Designing a minibinder against a Collinsella YjcQ family protein

The target is a YjcQ family protein from Collinsella, possibly one domain of it: MKRDDMPAVAYRVLRYIDACQKQGVSPDEGQAREAAGVADGYLATVLKALSSDGLVSGISVADYIDGTVGITFREARLTLAGAEYLCENGAMAKARAVAGVGFEAGVSTLVAALARAGGII

Its site is mostly helical and mixes nonpolar patches with charged side chains. The starting design is a 67-residue minibinder that meets it through helices 1 and 3: SEAMINELIEVLDELADEYEDEGLRRRVDEFKRERDEIRRTGKDRKKKSAYLLFKLEDELDDFIDAN

Predicted structure:
Amino acid sequence: MKRDDMPAVAYRVLRYIDACQKQGVSPDEGQAREAAGVADGYLATVLKALSSDGLVSGISVADYIDGTVGITFREARLTLAGAEYLCENGAMAKARAVAGVGFEAGVSTLVAALARAGGII
Amino acid sequence: SEAMINELIEVLDELADEYEDEGLRRRVDEFKRERDEIRRTGKDRKKKSAYLLFKLEDELDDFIDAN
């Protein structure tokens, strides 16, 4: 079961936007909802926080009178601060830190080091 | 890009073997099939690749947190 608290949801949203930037495509609202895995109301709260903290730009959140929210991406992207945040916290960076190896380590070296750190070899 | 997707699949594939994790092995096989499907079709290739990249990073992150 994935965590649904604000830090976990924020991380998933940032990773999704980062993945889009790496592929040269605009993030999609529908896929962002799927990546977040939470209700629109909470996602809107997370997106407002990310925008307010300067980690993303190009996202508008509208609160409608019927209690629903509208999320619109207009060239949604990570800011430099958002990219820097992920650089320190990306999955591969975490794996290498746990393994005690640098970015130059090949896949087999990384995996062997992870297994040793986890105590299975 | 495609190089990053391939690297993450390789890492997860070797982790599944090293940890003898059948659940991860099945999910990696699904990721490989999804990659191959994206390569086969031209429609929305970049967008589908972006989401696949996201899922692969998310899988590795979950693995590291659990182990």

All structures and outcomes here are computed rather than measured. Each candidate is made from the current lead, initially the starting design, and compared with it.

Would E7D, E14N, F54L and D62Y together help or hurt the interaction? Hurt, greatly, in the prediction. In the current lead, Phe54 on helix 3 lies against target Arg12, Arg15, Tyr16 and Ala35, while Glu7, Glu14 and Asp62 make polar links to target Arg96, Ser108 and Lys2. The candidate cannot be placed reliably, and no single replacement can be blamed.

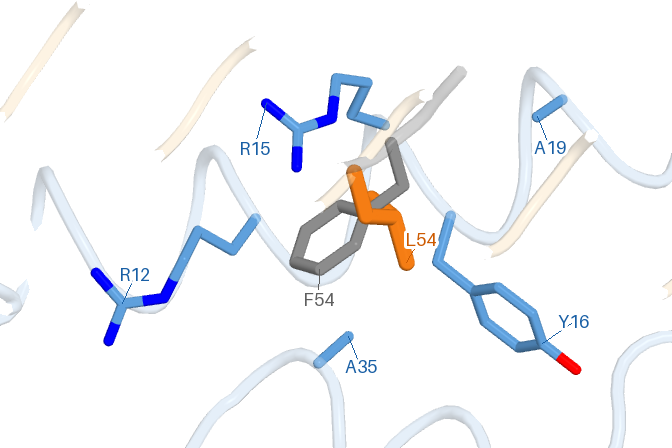
F54L beside target Arg12, Arg15 and Tyr16, with the old side chain gray, the new one orange and target residues blue. Here and below, any dashes link polar atoms that lie close in one sampled model; the text follows the consensus of the predictions, so the two can differ.

What's the verdict on A50G with D65S? Unfavourable, with weaker predicted binding. On helix 3, binder Ala50 nestles against target Cys20 and Gln23, and Asp65 pairs with target Lys94. No dependable arrangement emerges, perhaps because glycine removes a packing methyl group and loosens the helix, or because serine lacks the charge.

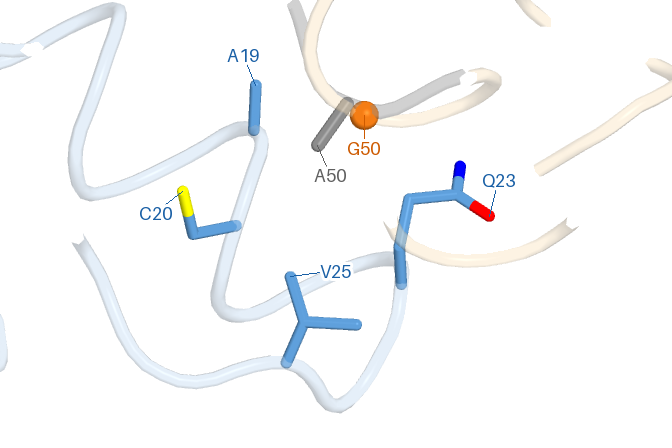
A50G beside target Ala19, Cys20, Gln23 and Val25.

Is it correct that E14K, Y51W, D58Y and L60K together outperform the current lead? No; predicted binding is far weaker, with no reliable placement. Binder Glu14 and Leu60 originally touch nonpolar target residues, Tyr51 meets target Tyr16, and Asp58 pairs with target Lys2 and Arg15. Added positive charge may suit this partly basic surface poorly, and tryptophan may crowd it.

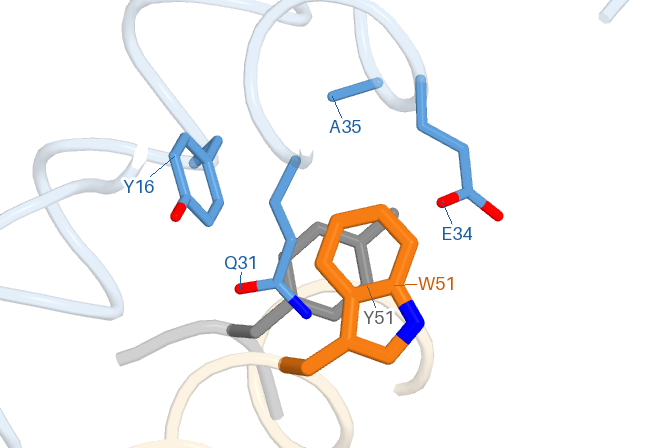
Y51W among target Tyr16, Gln31, Glu34 and Ala35.

Would K47R, L53E, D58E and L60F help or hurt? Hurt, according to the model. Binder Arg47 trades a salt bridge with target Asp28 for a hydrogen bond to the target's Ser26 backbone, and Glu53 loses leucine's packing against target Ala19 and Lys22. Glu58 still pairs with target Arg15 and Phe60 reaches target Leu114, but the binder shifts and sheds helix 1 contacts. The losses plausibly outweigh the gains.

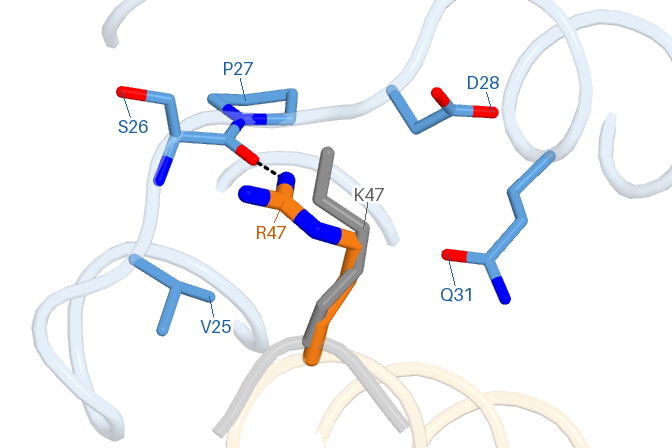
K47R near target Ser26, Asp28 and Gln31.

What's the verdict on M4Q, E7I, E10V and K47I? Strongly unfavourable for predicted binding. Binder Met4 and Glu10 originally rest on target Lys22 and Val107, while Glu7 and Lys47 form salt bridges with target Arg96 and Asp28. Isoleucine can form neither bridge, which may contribute, though the candidate's placement is too uncertain to tell.

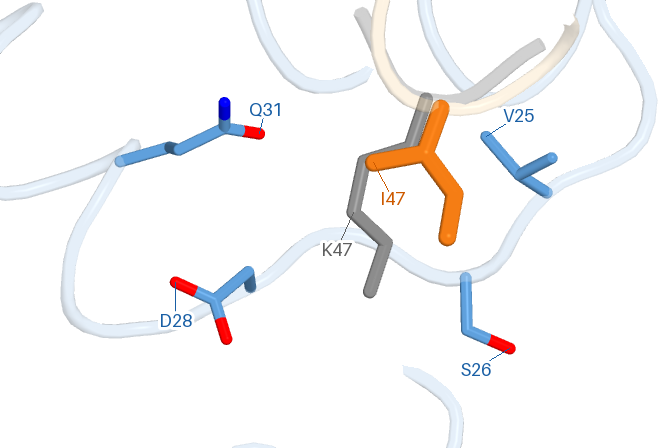
K47I near target Val25, Asp28 and Gln31.

Is it correct that E18K outperforms the current lead? No; predicted binding is on par, and the replacement is not kept. On helix 1, binder Glu18 touches target Val111 and Ala115, and lysine retains the Val111 contact. Both side chains offer a hydrocarbon stem, which may matter more here than charge.

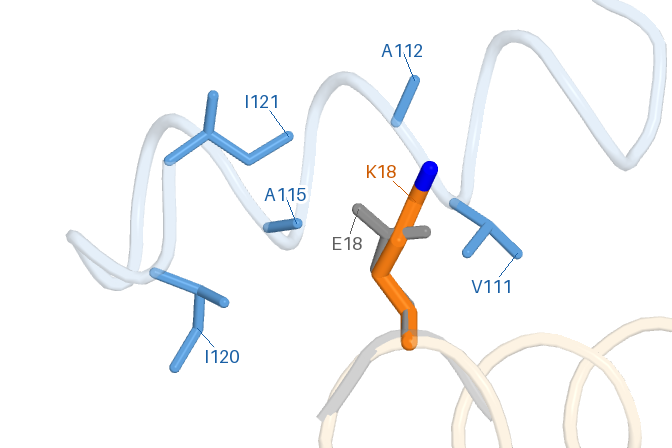
E18K beside target Val111 and Ala115.

Would E57W help or hurt? Help, the prediction says, and this candidate becomes the current lead. Binder Glu57 on helix 3 only grazes target Arg15 and Ala91, whereas tryptophan packs against target Arg15 and Ile121. A broad aromatic ring suits arginine's flat, charged end, a plausible source of the gain. The binder also shifts, with Glu7 switching from target Arg96 to Arg116.

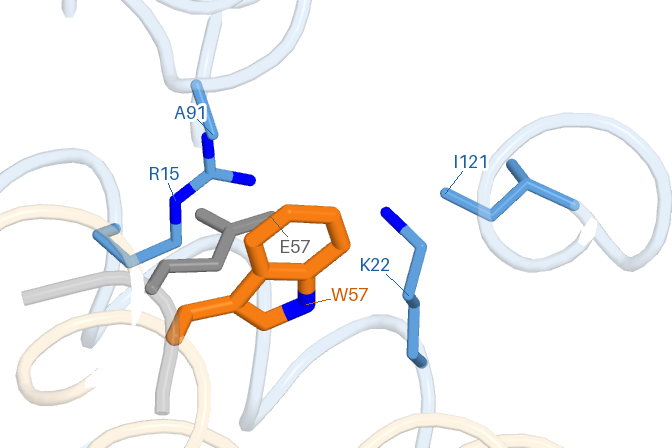
E57W among target Arg15, Ala91 and Ile121.

What's the verdict on E14M, E20Q, K46S and Y51L? Unfavourable, with far weaker modelled binding and no trustworthy placement. In the current lead, Glu14 pairs with target Arg116, Lys46 touches target Val25, and the loop residue Glu20 has no steady partner. Binder Tyr51 spreads across target Tyr16, Gln31 and Glu34, so losing its ring is one possible cause.

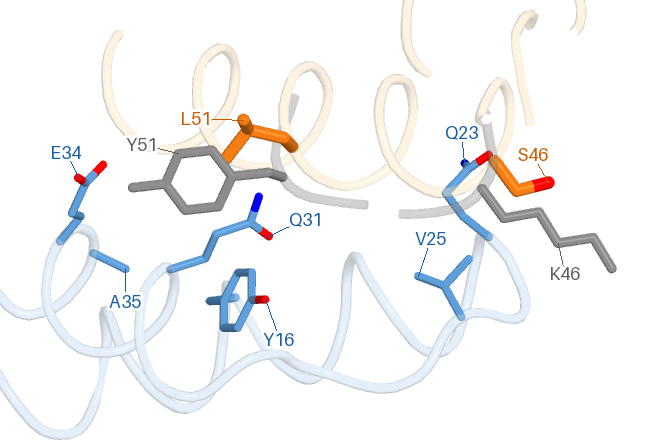
Y51L and K46S near target Tyr16, Val25, Gln31 and Glu34.

Is it correct that E18K with D58N outperforms the current lead? No; it is predicted to underperform. Binder position 18 loses a hydrogen bond to the target's Gly106 backbone, neutral Asn58 loses the salt bridge to target Lys2, and the binder moves. E18K made little difference earlier, but its surroundings have since changed, so D58N cannot take sole blame.

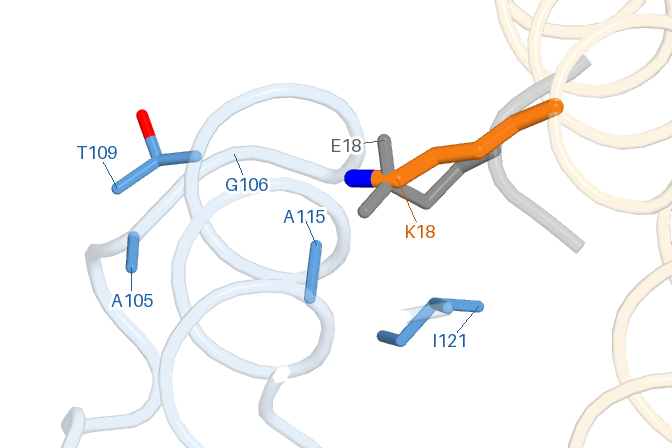
E18K with target Gly106, Ala115 and Ile121.

Would D62S with D65Q help or hurt? Hurt, with a large predicted loss. These aspartates near the end of the binder's helix 3 pair with target Lys2 and Lys94. Their neutral replacements leave no credible bound arrangement, suggesting that at least one of the charges helps hold this end in place.

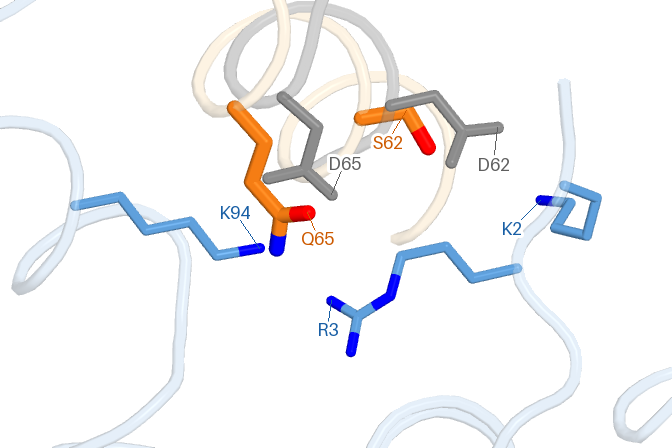
D62S and D65Q, laid onto the earlier design's pose, near target Lys2 and Lys94.

What's the verdict on M4E, E14F, E20G and S49N? Favourable: predicted binding improves, and all four are carried forward. Binder Glu4 keeps methionine's contact with target Lys22 and adds a salt bridge to it. Phe14 exchanges a bridge to target Arg116 for nonpolar contact with target Val111. Asn49 touches target Gln23 as serine does, and Gly20 has no steady partner. The new charge pair may help, but its contribution is not isolated.

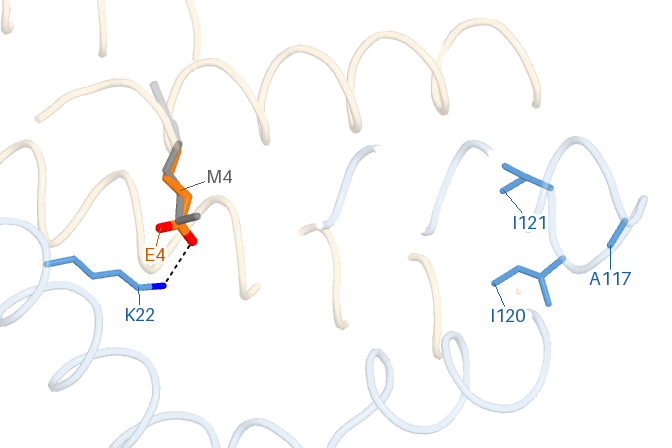
M4E near target Lys22 and Ile120.

Is it correct that Y51F with I64V outperforms the current lead? Yes, in the prediction, and both replacements are kept. Binder Phe51 preserves the packing against target Tyr16, Gln31 and Glu34, so the hydroxyl appears dispensable. Val64 touches target Lys94 in place of Ala91 and Ala95. These contacts do not clearly explain the gain.

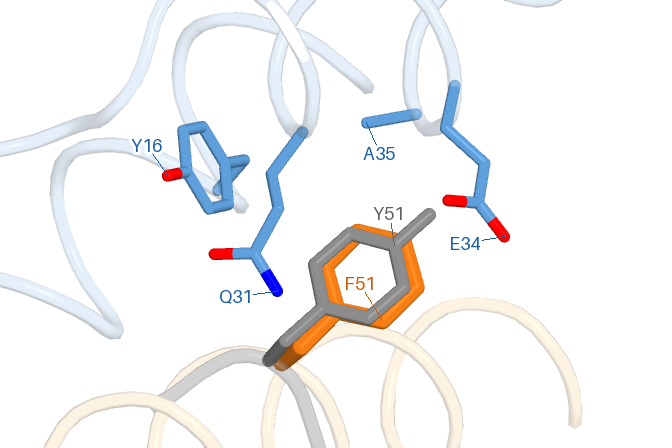
Y51F among target Tyr16, Gln31 and Glu34.

Would F54L alone help or hurt? Hurt, with much weaker predicted binding. Binder Phe54 fits among target Arg12, Arg15, Tyr16 and Ala35, and with leucine the binder has no reliable placement. Being nonpolar seems insufficient here, probably because a flat ring better matches the neighbouring arginines and tyrosine.

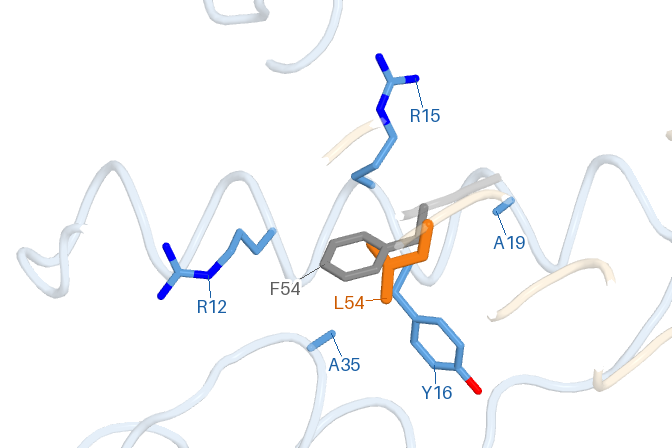
F54L among target Arg12, Arg15, Tyr16 and Ala35.

What's the verdict on A50L? Strongly unfavourable in the model. Binder Ala50 sits against target Cys20 and Gln23, and the leucine candidate finds no convincing fit. Together with the earlier glycine candidate, which also carries D65S, this suggests a space sized for a methyl group.

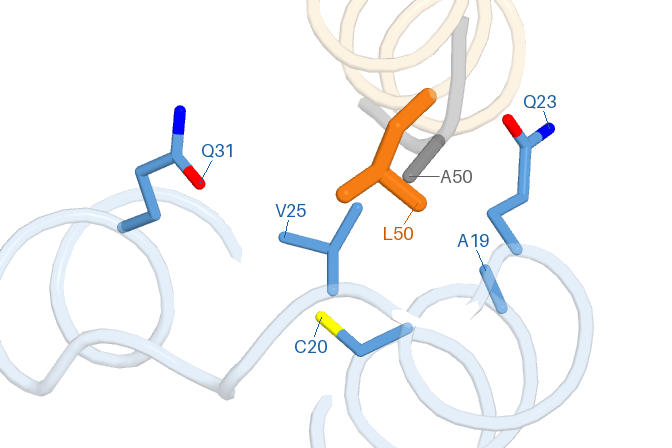
A50L beside target Ala19, Cys20 and Gln23.

Is it correct that L15V with D62E outperforms the current lead? No; computed binding is about the same, and neither is kept. Binder Val15 gains contact with target Ile120 where leucine has no steady partner, while Glu62 touches target Lys2 without the former salt bridge. The effects may cancel, or both may be small.

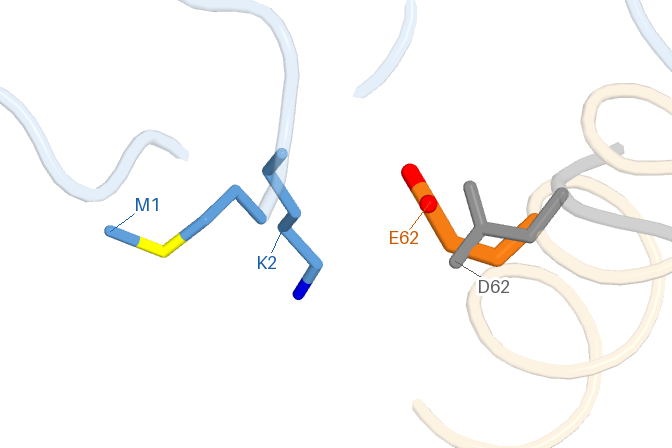
D62E beside target Met1 and Lys2.

Would E7L, E10R, K47H and D62G help or hurt? Hurt, as modelled. On helix 1, Leu7 and Arg10 gain contacts with target Phe103 and Val107. However, binder His47 touches target Val25 instead of pairing with Asp28, and Gly62 loses the bridge to target Lys2. The new packing apparently fails to repay those losses.

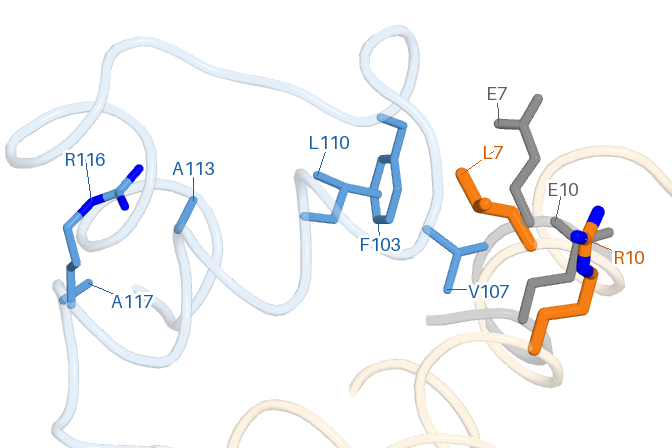
E7L and E10R near target Phe103 and Val107.

The best design carries M4E, E14F, E20G, S49N, Y51F, E57W and I64V, and is predicted to bind far better than the start, with a confidently modelled interface: SEAEINELIEVLDFLADEYGDEGLRRRVDEFKRERDEIRRTGKDRKKKNAFLLFKLWDELDDFVDAN

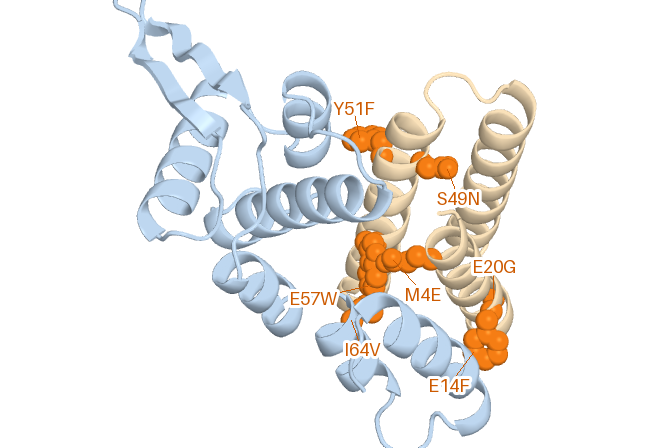
The final complex, with the target pale blue, the binder pale orange and side chains that differ from the start as orange spheres.

The predictions favor an interface carried mainly by the binder's helix 3. Single replacements give the clearest guidance: phenylalanine at 54 against target Arg12, Arg15 and Tyr16, tryptophan at 57 against target Arg15, and a small alanine at 50 beside target Cys20. Combined replacements suggest a phenyl ring at 51 and nonpolar side chains at 53 and 60.

Around this core, the favored designs match charges: binder Glu4 with target Lys22, binder Lys47 with target Asp28, and binder Asp58 and Asp62 with target Lys2. The predictions argue against adding bulk at 50, replacing the rings at 51 or 54 with leucine, and neutralizing 62 and 65 together.